Researcher: A tryptophan stands out at this site, with two prolines beside it and acidic residues nearby. The target is a hepatic lectin-like protein from Branchiostoma, or possibly one domain of it.

Its sequence is: MTIIFAECTPFQGKCYSVSETPGSYDQAKQECNDRGGILAVIKDQMTQDFLLQLLSVDNKDAWIGLADEQDTGQWQWSDGTTLDSNAYTSWANDEPNGNGNCIHLWPPVGFHWDDMGCSSTTYHICQFTF

The starting 70-residue minibinder is: MLKELKKESKDLLIELHEAIMENEDLEIKKEFFAKMEEAGGELEAATTVEDYEALIEKIKALIAEVEALN

Structure prediction before any mutation:
């Protein structure tokens, strides 16, 4: 008997889940991919606000699918698109500041985007298209 | 100097968050998450060495307080 759990909260044609355990960015990415999803992609304020609400239940710090894993100087979403100069952003004040190549939603600053070292451990948000 | 103090402040806030998450008492968590959020606002408002140094001491005290309750 194999049960694949896609327990997630629907929003605007996608479904999102917050992890129960923390992990590194690579672990988080793999866990989403193993479930048929990707780390969350945030391209508008409404999605940011929704994910903030999901995280605020437990005040979880969480990886999202924005990273510069190859250290190219270019942020890339988990869906393969690049964060361009006209894109929606939700950077915390003075971010990104060069502390890391992976992005998380950080509770002390209102769940805005902060760069952190990719080997750090925290929770994560997956998104799924069903 | 300011960049290094800001980094230390951020690292301490991460540590504080982890310490609060380890506590099993929901009322203690609620209290300390509010204090963490206040410290986060102070981080975003900080502009001087003195601002960051005061914030660092405040966060260290919060960590010690939470760890004593864990």
């Amino acid at each position: 008997m194999t049960i694949i759990f896609a327990e997630c909260t629907p929003f605007q044609g996608k479904c999102y889940s917050v992890s129960e355990t923390p992990g590194s960015y690579d672990q988080a990415k793999q866990e989403c991919n193993d479930r048929g999803g990707i780390l969350a992609v945030i391209k508008d304020q409404m999605t940011q606000d929704f994910l903030l609400q999901l995280l605020s239940v437990d005040n979880k710090d969480a990886w999202i699918g924005l990273a510069d894993e190859q250290d190219t100087g270019q942020w890339q979403w988990s869906d393969g698109t690049t964060l361009d100069s006209n894109a929606y952003t939700s950077w915390a004040n003075d971010e990104p500041n060069g502390n890391g190549n992976c992005i998380h939603l950080w509770p002390p600053v209102g769940f805005h985007w902060d760069d952190m070292g990719c080997s750090s451990t925290t929770y994560h948000i997956c998104q799924f298209t069903f | 100097m300011l960049k290094e103090l800001k980094k230390e402040s951020k690292d301490l806030l991460i540590e504080l968050h982890e310490a609060i998450m380890e506590n099993e008492d929901l009322e203690i968590k609620k209290e300390f998450f509010a204090k963490m959020e206040e410290a986060g606002g102070e981080l975003e408002a900080a502009t001087t060495v003195e601002d960051y140094e005061a914030l660092i001491e405040k966060i260290k005290a919060l960590i010690a307080e939470v760890e004593a309750l864990n």

How do they meet?

Modeller: The structures here are computed, so every effect on binding is a prediction, not a measurement. Binder helix 1 lays L13 and I14 against the target's W106, while K6 and K10 form salt bridges and H17 hydrogen-bonds to the target backbone. Helix 2 contributes F33, M36, L43 and E44. Each new design places replacements in the best design so far and is compared with it.

Researcher: Is binding preserved with K6R, E37R and E44Q?

Modeller: Preserved and improved, the predictions say. Where K6 pairs with target D94, R6 pairs with E95 and hydrogen-bonds to the N93 backbone. On helix 2, E37 only grazes target P108, whereas R37 bonds to the P107 backbone and rests on G110. Q44 keeps the glutamate's contacts with target N93 and V109 and adds a backbone hydrogen bond, although binder M21 loses its packing on target Y123. Trading acids for hydrogen-bond donors plausibly suits this partly acidic site, but no single replacement can take the credit. All three carry forward.

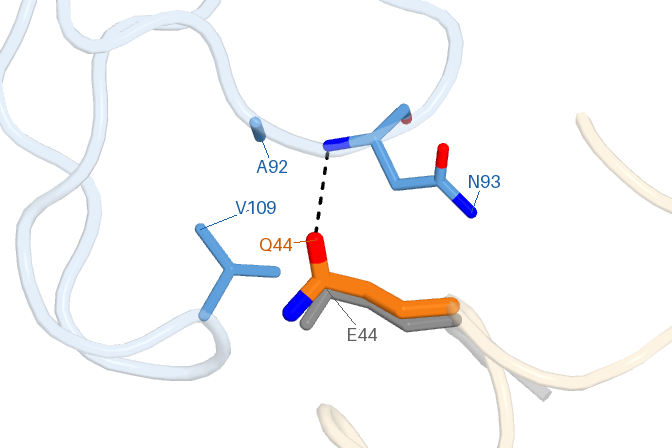
E44Q is shown near target A92, N93 and V109, with the old side chain gray, the new one orange and target residues blue. Each close-up shows one of several predicted models, with close polar atoms joined by dashes; the text counts only contacts that most of the models share.

Researcher: Do H17M, M36Y and Q44P strengthen binding?

Modeller: No, predicted binding gets much weaker, and the binder cannot be placed reliably. Methionine cannot reproduce H17's hydrogen bond to the target N59 backbone, tyrosine may crowd target P107 and P108 where M36 fits, and proline may distort helix 2 beside target N93.

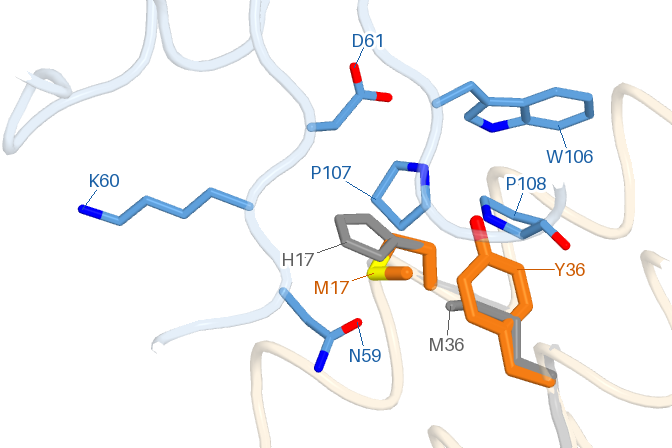
H17M and M36Y are overlaid on the earlier pose near target N59, D61, P107 and P108.

Researcher: Does the design with L16F and Q44E enhance binding?

Modeller: No, it greatly reduces predicted binding. Neither residue at binder position 16, in helix 1, touches the target steadily. E44 still meets target N93 and V109 but lacks Q44's additional backbone hydrogen bond. That loss and the negative charge may matter, though the contact change is small for such a drop.

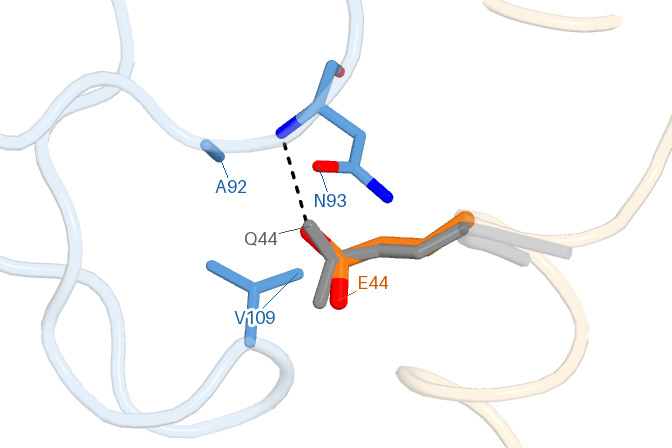
Q44E is shown beside target A92, N93 and V109.

Researcher: Is the design with E24K and E57V worth pursuing?

Modeller: Not for binding, which is predicted to stay about the same. Binder position 24 lies in a loop and 57 in helix 3, and neither has a lasting target contact before or after. Neither replacement is kept.

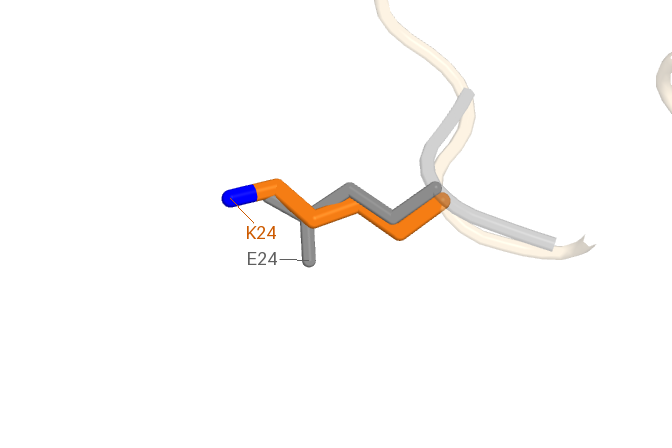
E24K is shown with no target residue close enough to draw.

Researcher: Is binding preserved with R6M and Q44R?

Modeller: No, it is predicted to fall sharply, with no dependable binding pose. Methionine cannot form R6's salt bridge to target E95, and arginine may be too long for Q44's place against target N93 and V109.

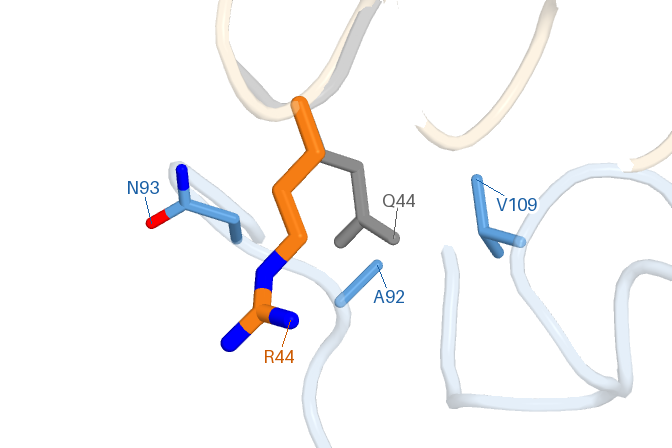
Q44R is overlaid on the earlier pose near target A92, N93 and V109.

Researcher: Do H17D, G41A and Q44N strengthen binding?

Modeller: No, modelled binding gets far weaker, and the new contacts are uncertain. Aspartate would put a negative charge where H17 rests on the target's acidic D61. In helix 2, alanine adds bulk where G41 skims target P108, and asparagine shortens the reach toward N93 and V109.

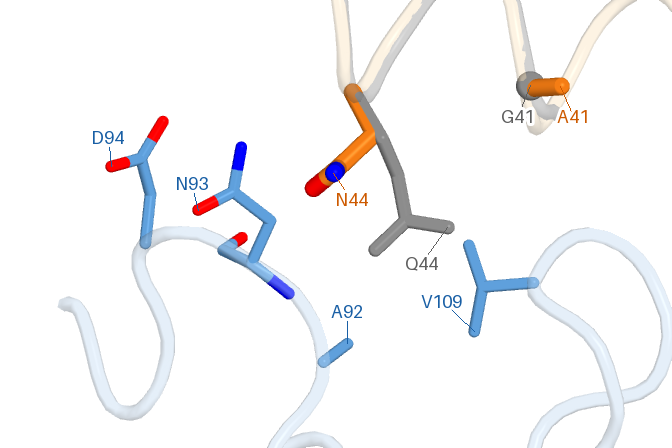
Q44N and G41A are overlaid on the earlier pose near target A92, N93, D94 and V109.

Researcher: Do S9V, H17M and R37F enhance binding?

Modeller: No, they greatly reduce expected binding, leaving the pose unresolved. S9, in helix 1, has no steady target contact to lose. H17 and R37, however, hydrogen-bond to the target backbone at N59 and P107, and losing those polar side chains may explain the drop.

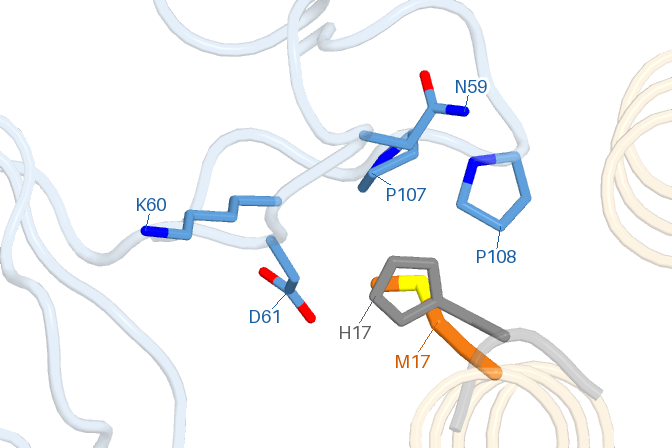
H17M is shown near target N59, K60, D61, P107 and P108.

Researcher: Is the design with I14F, L43K and Q44N worth pursuing?

Modeller: No, it is predicted to bind far worse. F14 extends I14's contact with target W106 to H104 and M116, and binder K10 gains a bond to the target D115 backbone. But K43 gives up leucine's packing on W106, N44 no longer meets target V109, and binder R6 loses its bonds to N93 and E95. The gains apparently cannot offset those losses.

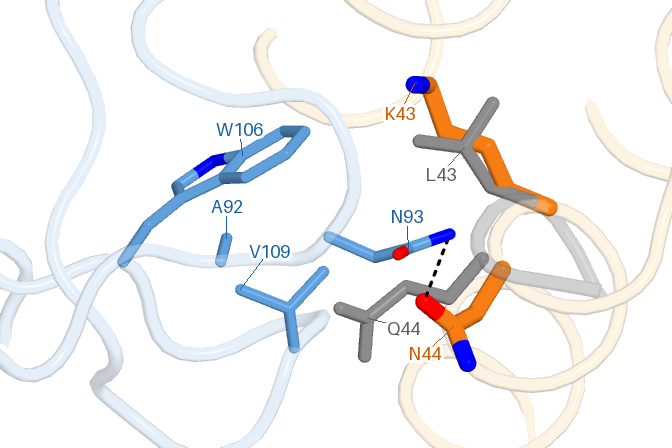
Q44N and L43K are shown near target A92, N93, W106 and V109.

Researcher: Is binding preserved with R6K and L13F?

Modeller: No, computed binding is much reduced, and no clear pose emerges. Lysine keeps the charge but lacks the branched head that may help R6 engage both target N93 and E95. Phenylalanine may be too bulky for L13's seat against target W106 and P108.

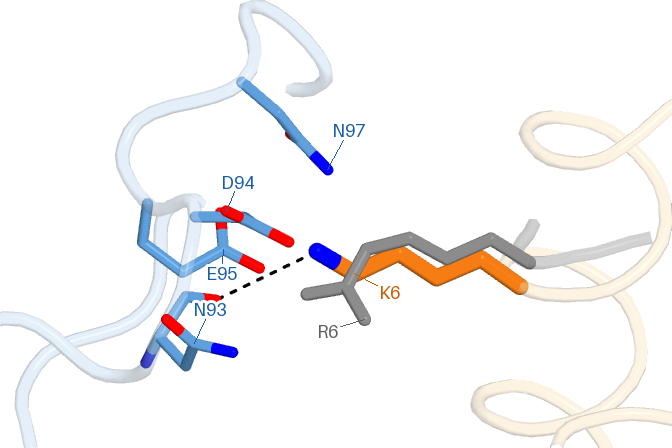
R6K is shown near target N93, D94, E95 and N97.

Researcher: Do M21W and F33I strengthen binding?

Modeller: No, predicted binding gets much weaker, without a trustworthy pose. M21, on helix 1, only brushes target D58, N59, K60 and Y123, but tryptophan may not fit there. Isoleucine also removes the flat ring that F33 lays against N59.

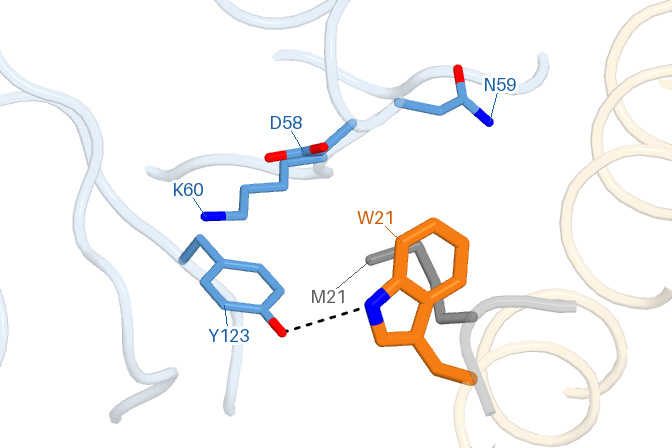
M21W is shown near target D58, N59, K60 and Y123.

Researcher: Do L13I, G40E and L43W enhance binding?

Modeller: No, they sharply reduce modelled binding, and the binder's placement is uncertain. Both leucines lie against target W106, so altered branching or a large ring could spoil the fit. G40, in helix 2, passes close to target P108 and V109, where glutamate may lack room.

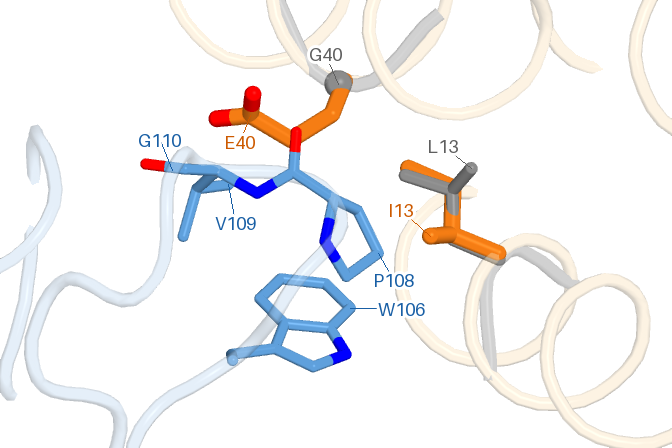
G40E and L13I are overlaid on the earlier pose near target W106, P108, V109 and G110.

Researcher: Is the design with K10L and M36I worth pursuing?

Modeller: No, it is expected to bind far worse, with no settled pose. K10 both rests on target W106 and forms salt bridges with E95 and D114, and leucine could supply only the packing. Isoleucine may also follow the target's prolines less well than the flexible M36.

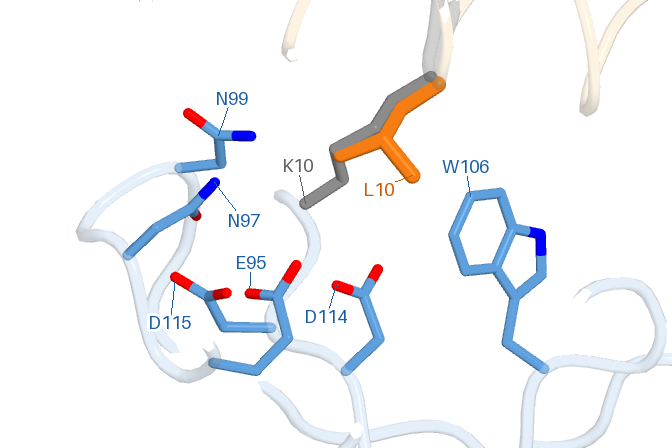
K10L is overlaid on the earlier pose near target E95, W106 and D114.

Researcher: Is binding preserved with I14S and L16F?

Modeller: Preserved and greatly improved, by prediction. I14's nonpolar contact with target W106 gives way to a hydrogen bond from S14, presumably with the indole NH, and binder R6 gains packing on target D94. F16, like L16, makes no steady target contact. Serine is therefore the likelier cause, but it is not isolated, and F16 could act through the binder's own fold. Both replacements join the best design so far.

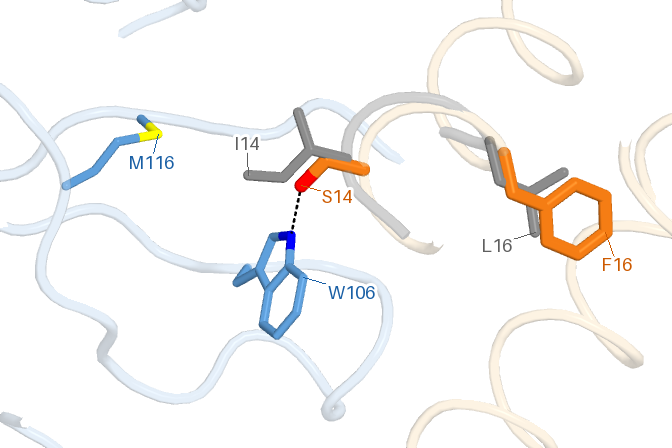
I14S and L16F are shown with target W106 and M116.

Researcher: Do F33Q and G40I strengthen binding?

Modeller: No, computed binding gets far weaker, and the complex is poorly defined. Glutamine removes F33's aromatic surface from target N59. Isoleucine at binder position 40 may push helix 2 away from target P108 and V109, which glycine only grazes.

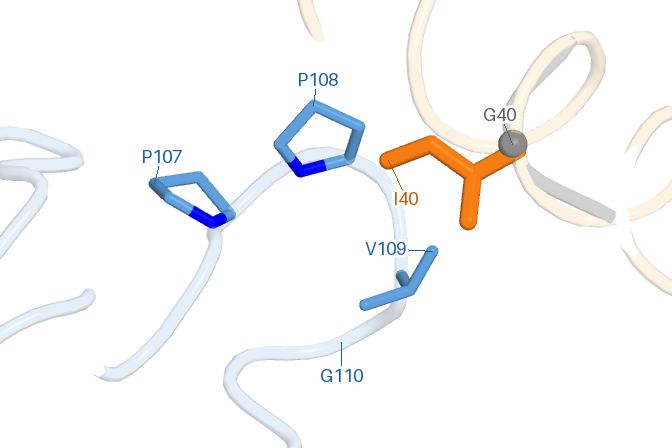
G40I is overlaid on the earlier pose near target P107, P108, V109 and G110.

Researcher: Do L13V, H17K and M36V enhance binding?

Modeller: No, they greatly reduce predicted binding, with no reliable pose. The valines may fall short of the target's W106, P107 and P108 patch, which L13 and M36 cover. Lysine can donate hydrogen bonds but lacks the ring that H17 sets against P107.

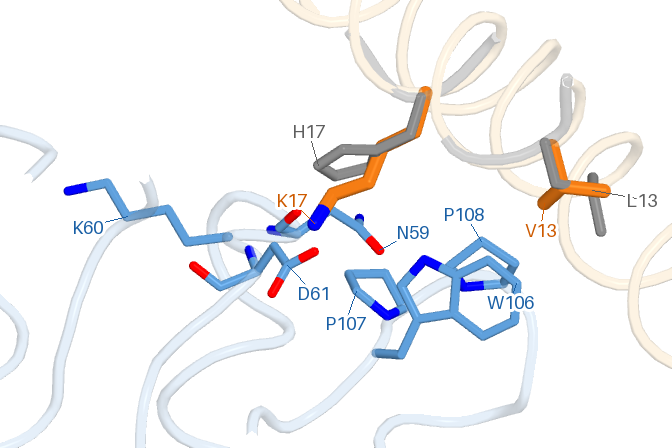
H17K and L13V are overlaid on the earlier pose near target N59, W106, P107 and P108.

Researcher: Is the design with H17A and F33Y worth pursuing?

Modeller: No, it binds far worse in the predictions. A17 loses both the hydrogen bond to the target N59 backbone and the packing on P107. Y33 still lies against N59 as F33 does, and binder M21 regains packing on target Y123, so the missing histidine is the more plausible cause.

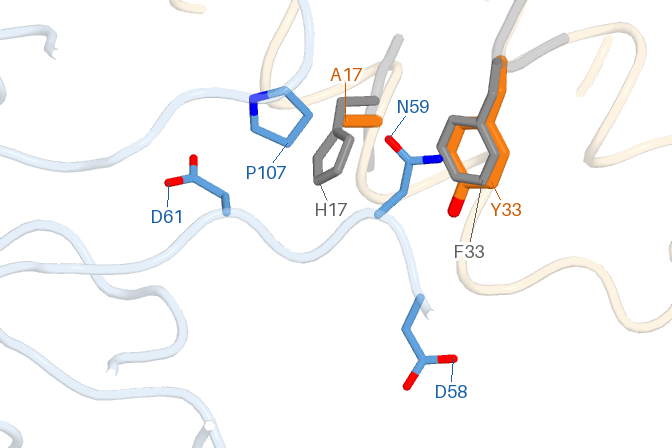
F33Y and H17A are shown near target D58, N59, D61 and P107.

Researcher: Is binding preserved with K10N, F33Q and Q44L?

Modeller: No, it is predicted to drop steeply, and the new contacts cannot be assigned. Asparagine lacks K10's charge for target E95 and D114, glutamine lacks F33's ring for target N59, and leucine lacks Q44's amide for target N93. Any of these could contribute.

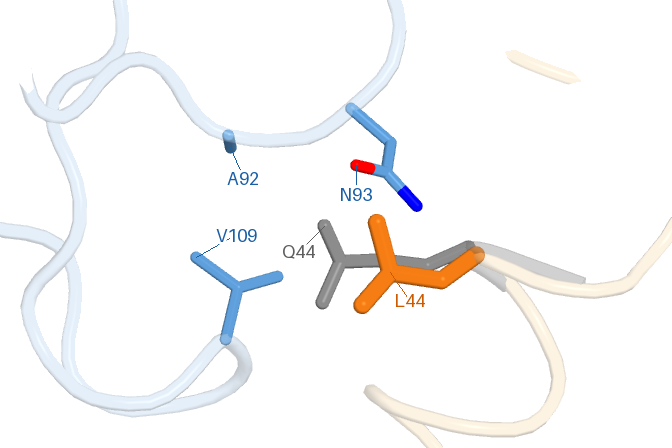
Q44L is overlaid on the earlier pose near target A92, N93 and V109.

Researcher: Do H17R, M36F and G41R strengthen binding?

Modeller: No, expected binding gets much weaker, with no convincing pose. All three enlarge side chains facing the target's prolines: H17 meets P107, G41 skims P108 and M36 covers both. Crowding is a reasonable guess.

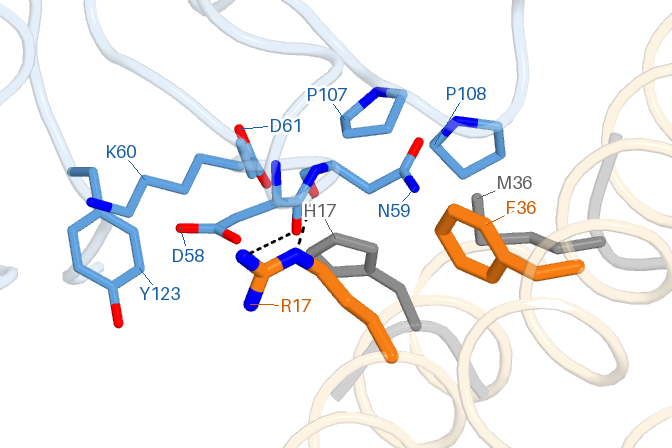
H17R and M36F are shown near target N59, D61, P107, P108 and Y123.

Researcher: Do M36Y and Q44K enhance binding?

Modeller: No, they greatly reduce modelled binding, and the pose is again uncertain. A rigid tyrosine may fit target P107 and P108 less well than M36, while lysine may not reproduce Q44's hydrogen bonding and packing at target N93.

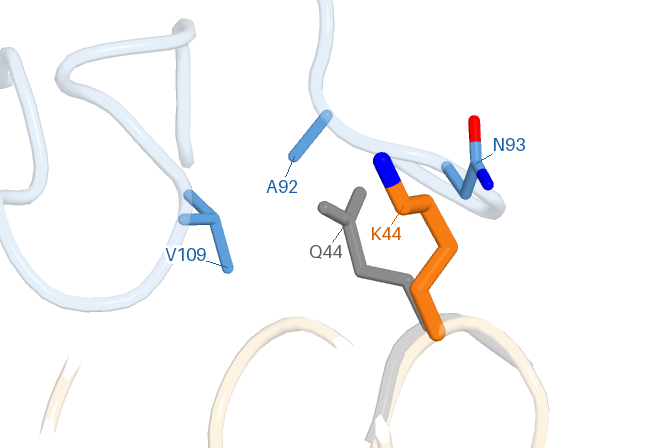
Q44K is overlaid on the earlier pose near target A92, N93 and V109.

Researcher: Which design is best overall?

Modeller: The one carrying K6R, I14S, L16F, E37R and E44Q. It is predicted to bind far better than the start, and its interface is modelled with confidence.

Its sequence is: MLKELRKESKDLLSEFHEAIMENEDLEIKKEFFAKMREAGGELQAATTVEDYEALIEKIKALIAEVEALN

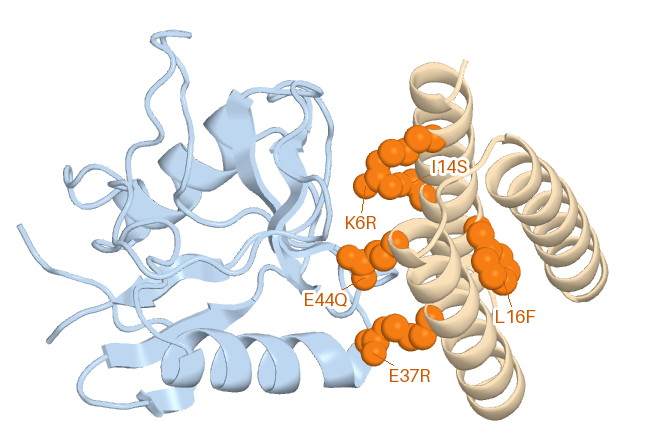
The final complex shows the target in pale blue and the binder in pale orange, with side chains that differ from the start as orange spheres.

Researcher: What does this target want from a binder?

Modeller: The predictions favor surrounding the target's W106 with leucines at binder positions 13 and 43, lysine at 10 and a small hydrogen-bonding serine at 14. They favor positive charges, R6 and K10, facing the acidic target residues D94, E95 and D114. Binder H17, R37 and Q44 supply polar side chains for the target backbone at N59, P107 and N93, respectively. A flexible M36 covers the target's prolines, and an aromatic F33 lies against its N59.

They argue against losing those charges or hydrogen bonds, reshaping the packing at binder positions 13, 36 and 43, or adding bulk at G40 and G41. Every design that replaces H17 or Q44 is predicted to bind far worse. Since the replacements always come in groups, each preference at a single position remains an inference.